Biochemist: How does a small helical binder grip a surface that mixes greasy helical side chains with charged residues and loops, when covering a polar group means stripping away its water?

Structural biologist: That is the problem posed by our target, a Cse2-family CRISPR-associated protein from Chromatiaceae. Every structure and binding effect we discuss is predicted by computer, with nothing measured at the bench.

Biochemist: The target sequence is: MSTEAPDFAEYHARFERLPNGAKAGLRRAAEPDDLRDLPGLYHLFPGSRPSNQETLLAFFLPWCPELNSNTGFMTLCANSISEERIMQIARANPPDDLIALRRLVMQLHPAVGWLDLAPLLWYWGSKKTGSSKRRLVEGYYIALHKIDQGDK

The starting minibinder is: SNLTEEERERAEDPFTEEIIAVATEAYENGQPVDAAAVDDIIRRMQALGFTAKQIRAVFSEGLDDFMFLMGLTAGELEPYKRQVARRLRAQLQ

A model of the two together, with the target as the first chain:
């Protein structure tokens, strides 16, 4: 059953207010599980045990400094990222899929808008036929086709 | 007759696809979102026993999927969210 998405802009604001040491700590994580040992995670999501979905948001927040972008995430990917890399992410098992996705976001840094990316992360673990990975593939090829046709 | 939680969860996928289709048609034709189409989706979800919170969540997911599939920014999605939110407020009151 779908759950109502949180206010992603609030999480971006919380991250921006973290002390530089906490921001740097979150940036150094190599995989999502590393975050559970970092104080920054608990400052972002106080009061309760951070969910897996919230942990994924924290894994990517350091690499999305802009709240908004002029270019959608799938369009950014289609402009700069190979088909091979998209398919590698889609086919990989956790946590390798998320590690590879973050490397992609890091490669695009600072172009990715947080609000354009965050819903993909929120739905990433959905059992609805792996919908985020399917949306990643579908969105990529639709964007690639538009670029190939010269659509603007 | 009401669905079980598991049956309702499976029923969400067709509604998500309908929401994507409604938004995509509006986008591709340069037209406002078809309010009657949105209202019909809401009515059918209510008939299956979805709560207001569940209906809002399915529309939110469907609109986010539409954003990804069309390569839009969150800013470009906002007018579609506003149009759908008006229908949700009208129908879920």
């Amino acid at each position: 059953m779908s759950t109502e998405a949180p206010d992603f802009a609030e999480y971006h604001a919380r991250f921006e207010r973290l002390p530089n040491g906490a921001k740097a700590g979150l940036r150094r994580a190599a995989e999502p599980d590393d975050l559970r040992d970092l104080p920054g995670l608990y400052h972002l999501f106080p009061g309760s045990r951070p969910s897996n979905q919230e942990t994924l948001l924290a894994f990517f927040l350091p690499w999305c400094p802009e709240l908004n972008s002029n270019t959608g995430f799938m369009t950014l990917c289609a402009n700069s990222i190979s088909e091979e890399r998209i398919m590698q992410i889609a086919r990989a098992n956790p946590p390798d899929d998320l590690i590879a996705l973050r490397r992609l976001v890091m490669q695009l840094h600072p172009a990715v808008g947080w609000l354009d990316l965050a819903p993909l992360l929120w739905y990433w673990g959905s059992k609805k036929t792996g919908s985020s990975k399917r949306r990643l593939v579908e969105g990529y090829y639709i964007a690639l086709h538009k670029i190939d046709q010269g659509d603007k | 007759s009401n669905l079980t939680e598991e049956e309702r969860e499976r029923a969400e996928d067709p509604f998500t696809e309908e929401i994507i289709a409604v938004a995509t048609e509006a986008y591709e034709n340069g037209q406002p979102v078809d309010a009657a189409a949105v209202d019909d989706i809401i009515r059918r979800m209510q008939a299956l026993g979805f709560t207001a919170k569940q209906i809002r969540a399915v529309f939110s997911e469907g609109l986010d999927d539409f954003m990804f599939l069309m390569g839009l920014t969150a800013g470009e999605l906002e007018p579609y969210k506003r149009q759908v939110a008006r229908r949700l407020r009208a129908q879920l009151q």

How do they meet?

Structural biologist: The binder's third helix lies across the target's P119, Y123 and R135, while its first helix reaches the target's N-terminus and K128. Each round makes replacements in the binder and is compared with the baseline, the best design up to then.

Biochemist: What does D65->H do, in the third helix?

Structural biologist: It comes out ahead in the prediction and joins the baseline. Aspartate forms a salt bridge with target R135. Histidine gives that up but still rests against R135 and adds target Y123, while binder M70 picks up target I142. A neutral side chain may be cheaper to bury here.

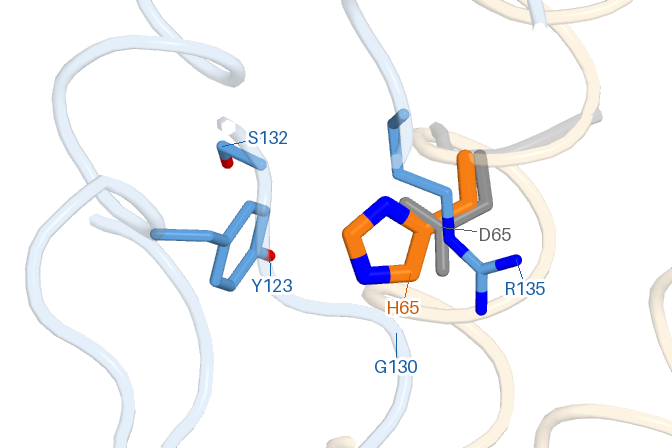
D65->H, with the old side chain gray, the new one orange, and target Y123, G130, S132 and R135 blue. Here and below, any dashes link polar atoms that lie close in one sampled model; the text counts only contacts that most of the models share.

Biochemist: And S60->E with D64->Y, on the same helix?

Structural biologist: The pair outperforms the baseline in silico, so both stay. Serine only grazes target Y123, whereas glutamate hydrogen-bonds to the backbone of target A5. Tyrosine forfeits aspartate's hydrogen bond to Y123, keeps the packing against it and target P119, and reaches target F8. A ring plausibly suits that hydrophobic patch, though the credit can't be divided.

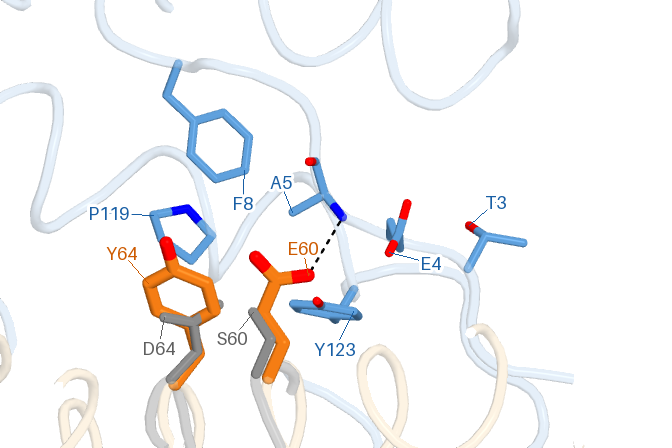
S60->E and D64->Y near target A5, F8, P119 and Y123.

Biochemist: What about R56->K, a turn earlier?

Structural biologist: It ranks about level, so arginine stays. Lysine keeps the charge but loses the salt bridge to target E4 and finds no lasting partner. That ion pair seems to contribute little.

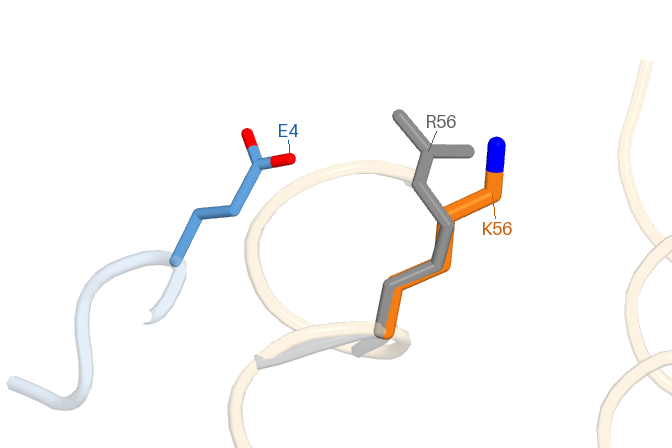
R56->K beside target E4.

Biochemist: Suppose we take H65->Q?

Structural biologist: The prediction hardly moves, and histidine remains. Glutamine lies against target R135 just as histidine does, suggesting that the ring itself is unnecessary.

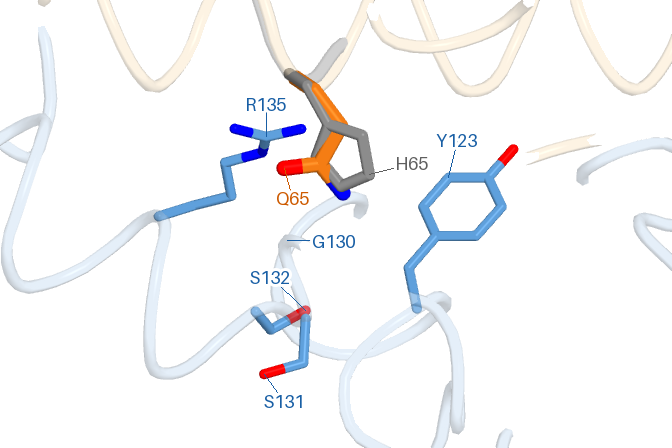
H65->Q near target Y123, S132 and R135.

Biochemist: How does R8->Q fare, in the first helix?

Structural biologist: It ties in silico and isn't adopted. Glutamine settles against target M1, which arginine only brushes, but a chain end is probably too mobile to reward this.

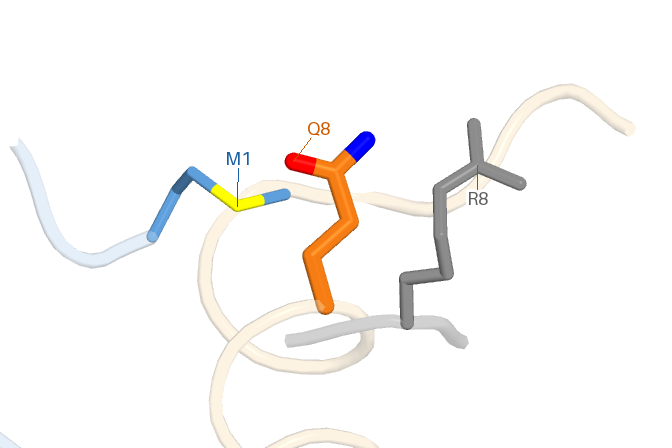
R8->Q beside target M1.

Biochemist: And F50->Y, in the loop before the third helix?

Structural biologist: No real change in affinity is expected, so phenylalanine stays. Either ring merely skims target M1, and the hydroxyl finds no target partner. Binder H65 gains contact with target Y123 and S132, without evident benefit.

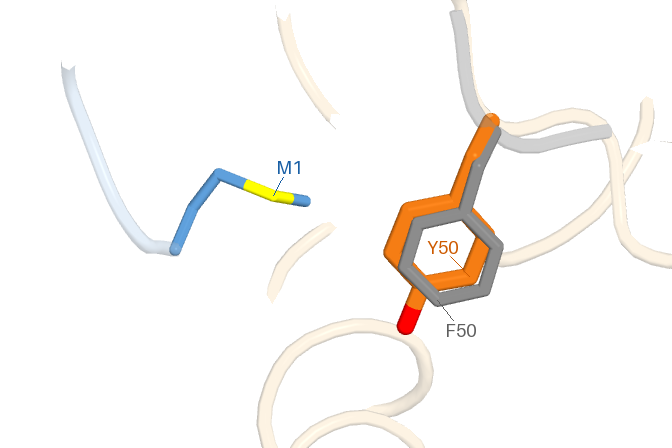
F50->Y beside target M1.

Biochemist: What happens with Y27->P and E60->R together?

Structural biologist: They come out behind in the prediction, and both are dropped. Proline loses tyrosine's faint contact with target K146 and may distort the first helix. Arginine still lies against target A5 but lacks glutamate's hydrogen bond to its backbone. Either replacement could be responsible.

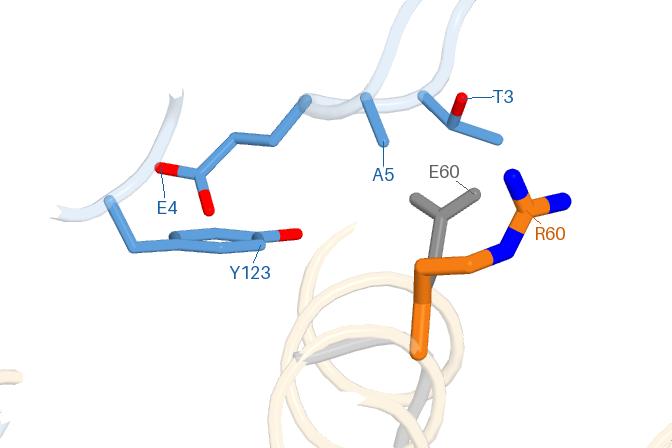
E60->R near target T3, E4, A5 and Y123.

Biochemist: And E60->V with Y64->Q?

Structural biologist: This pair is expected to reduce affinity, so the baseline holds. Valine cannot make the hydrogen bond to target A5 and scarcely reaches it. Glutamine keeps target P119 and Y123 but loses F8. Both losses are plausible causes, and this round can't separate them.

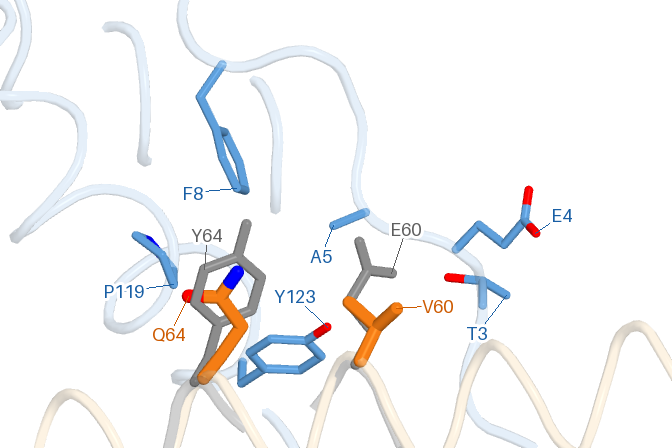
E60->V and Y64->Q near target A5, F8, P119 and Y123.

Biochemist: What does R8->V give?

Structural biologist: A similar rank, so arginine is retained. Like glutamine, valine sits more closely against target M1. Charged, polar and hydrophobic side chains all seem acceptable here.

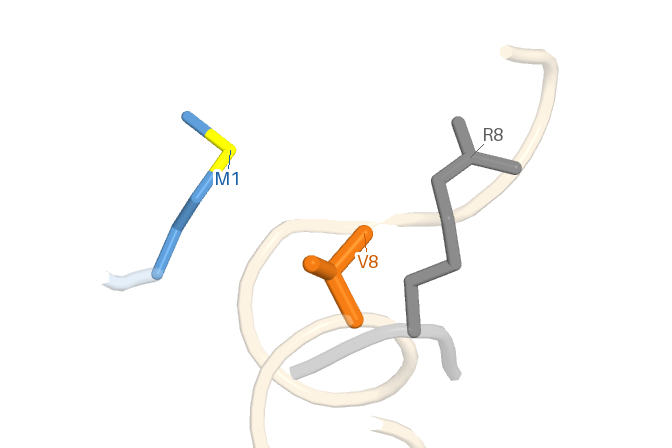
R8->V beside target M1.

Biochemist: What about Y64->F?

Structural biologist: It draws level in the prediction, and tyrosine stays. Phenylalanine covers the same target F8, P119 and Y123, which suggests that the ring does the work and the hydroxyl is optional.

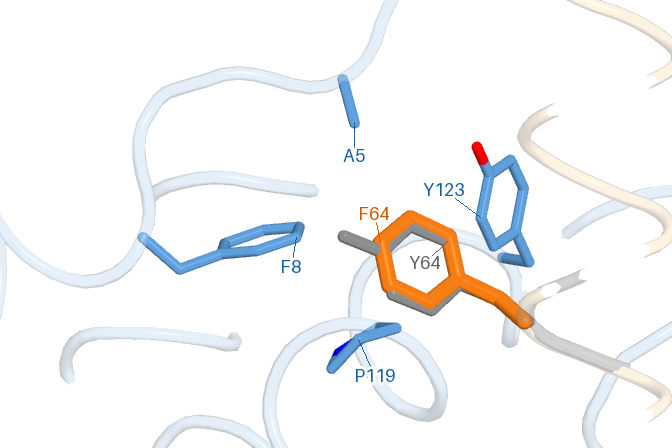
Y64->F near target F8, P119 and Y123.

Biochemist: And E12->Y, in the first helix?

Structural biologist: It ranks about the same and is set aside. Glutamate hydrogen-bonds to target S2 and pairs with target K128. Tyrosine simply leans on both, keeping the contact with target M1. That packing, or a new hydrogen bond from binder Y27 to target K146, may compensate.

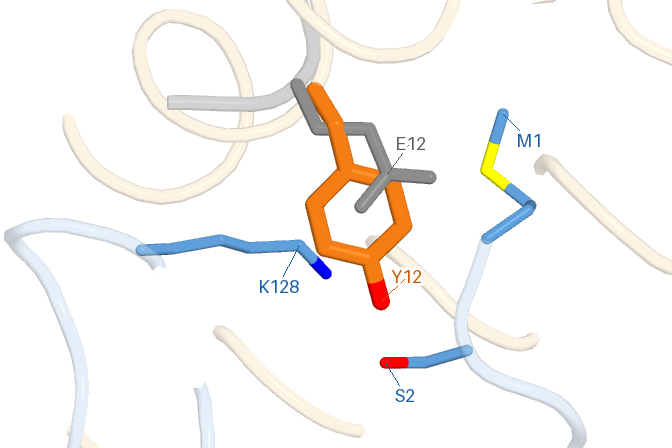
E12->Y near target M1, S2 and K128.

Biochemist: How does F68->I fare, in the third helix?

Structural biologist: It is expected to enhance affinity and enters the baseline. Phenylalanine contacts target P119 and L120, while isoleucine keeps only L120, so local contacts don't explain the gain. Elsewhere, binder H65 now meets target G130 and S131, and binder Y27 hydrogen-bonds to target K146. Perhaps the smaller side chain lets the helix seat more comfortably.

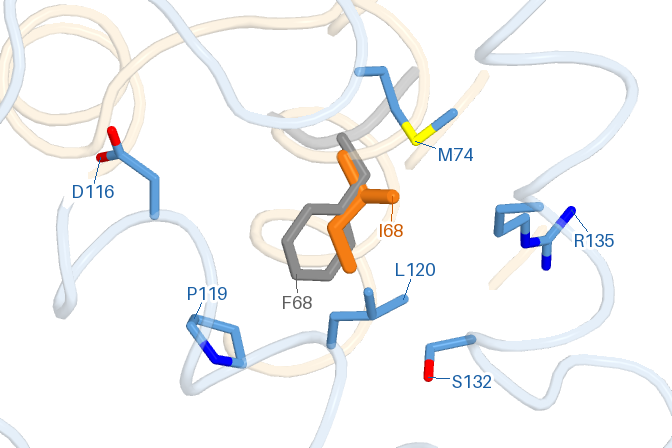
F68->I near target M74, P119 and L120.

Biochemist: On that baseline, what does H65->L do?

Structural biologist: It performs comparably in silico, so histidine stays. Histidine now hydrogen-bonds to target R135 and the backbone of target G130. Leucine can do neither, yet still fits against both and target S132. As histidine, glutamine and leucine all serve, the earlier gain may come from shedding aspartate's charge or from their greater reach.

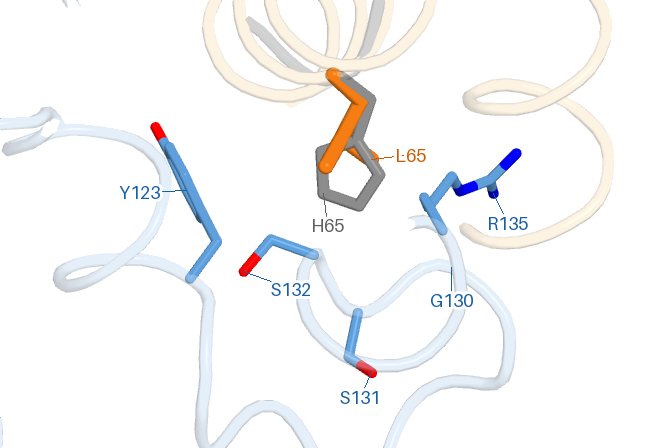
H65->L near target G130, S131, S132 and R135.

Biochemist: And the loop replacement T51->S?

Structural biologist: The ranking is essentially unchanged, and threonine remains. Neither residue holds a contact with the target, so removing a methyl group has little to affect.

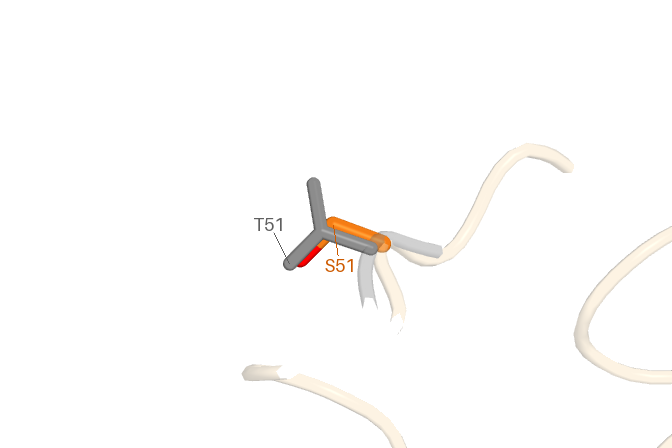
T51->S, with no target residue near enough to draw.

Biochemist: What about E61->V, in the third helix?

Structural biologist: It comes out even in the prediction and isn't kept. Valine preserves the packing on target Y123 but loses glutamate's hydrogen bond to target S2 and salt bridge to target K128. Binder E12 lets go of K128 too. These links may barely repay the cost of displacing water.

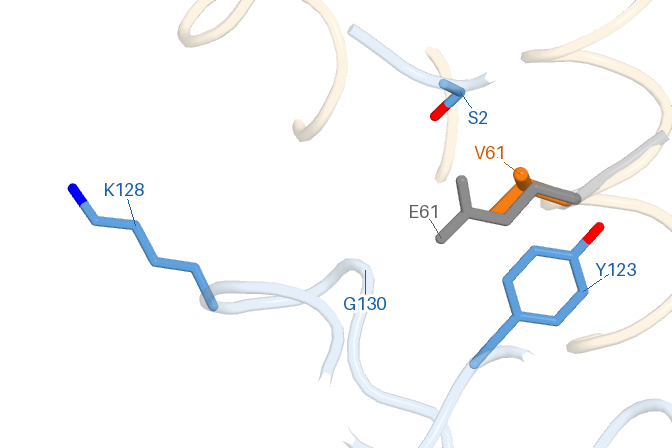
E61->V near target S2, Y123 and K128.

Biochemist: And A57->H, one turn back?

Structural biologist: Predicted affinity stays much the same, so alanine remains. Both touch target S2 and T3. Histidine adds target E4 and a backbone hydrogen bond with S2, but binder E12 loses one to S2, so the changes may cancel.

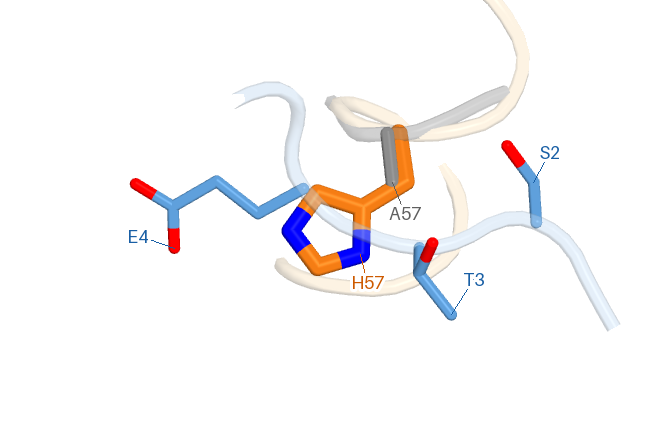
A57->H near target S2, T3 and E4.

Biochemist: What comes of E12->I?

Structural biologist: Another tie in silico, leaving glutamate in place. Isoleucine only brushes target M1 and S2, the hydrogen bonds to S2 vanish, and neither this position nor binder E61 pairs with target K128. Taken with the tyrosine result, this suggests the polar network is dispensable.

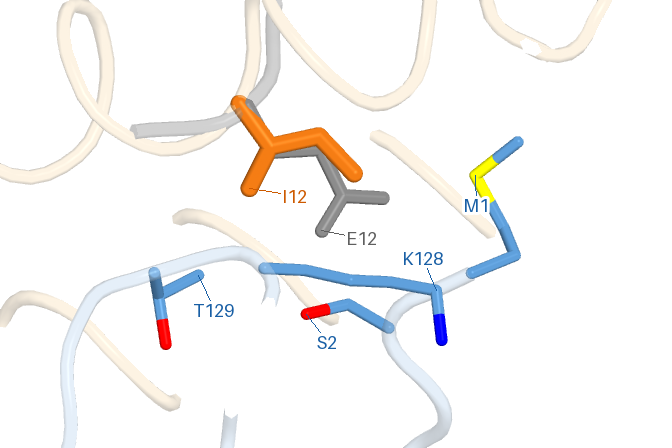
E12->I near target M1, S2, K128 and T129.

Biochemist: And L69->Y, toward the end of the third helix?

Structural biologist: It ranks alongside the baseline, which keeps leucine. Both lie against target R135, E138 and I142, and tyrosine adds hydrogen bonds to target T129 and E138. However, binder E17 loses its salt bridge to R135, and binder D13 and Y27 lose hydrogen bonds, possibly offsetting the additions.

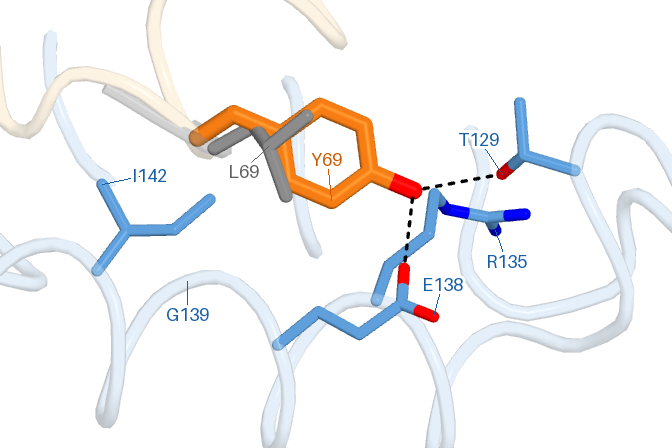
L69->Y near target T129, R135, E138 and I142.

Biochemist: Which design is best overall?

Structural biologist: The one carrying S60->E, D64->Y, D65->H and F68->I. It ranks far higher than the start, and its interface is predicted with confidence.

Its sequence is: SNLTEEERERAEDPFTEEIIAVATEAYENGQPVDAAAVDDIIRRMQALGFTAKQIRAVFEEGLYHFMILMGLTAGELEPYKRQVARRLRAQLQ

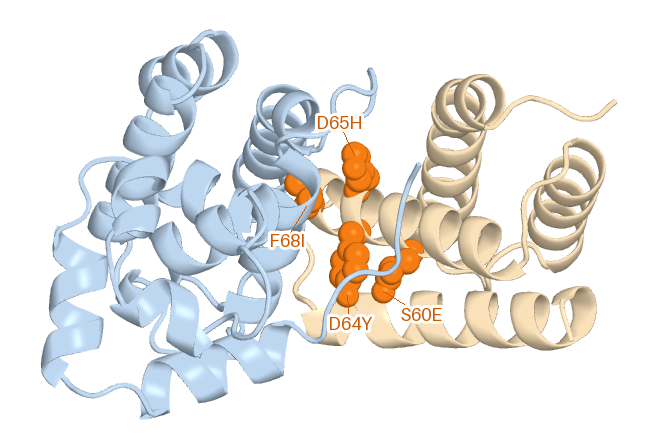
The final complex, with the target pale blue, the binder pale orange, and side chains that differ from the start as orange spheres.

Biochemist: So what does this target want from a binder?

Structural biologist: The predictions favor a well-fitted third helix. At binder position 64 they favor an aromatic ring against target F8, P119 and Y123, and at 60 a glutamate reaching the backbone of target A5, although the evidence for these two is intertwined. Position 65, beside target R135, does better with a neutral side chain than with aspartate. Position 68 prefers isoleucine to phenylalanine against target L120, and 69 accepts leucine or tyrosine over target I142. Backbone hydrogen bonds from binder M70, G71 and A74 to target K146, T75 and D116 persist from the start, though their worth is untested.

Biochemist: And what should a designer avoid?

Structural biologist: The predictions disfavor valine at 60 combined with glutamine at 64, and arginine at 60 combined with proline at 27. They also give little reason to chase salt bridges or extra contacts around the target's N-terminus and K128, where binder positions 8, 12, 56, 57 and 61 all tolerate replacement with no clear computed gain or loss.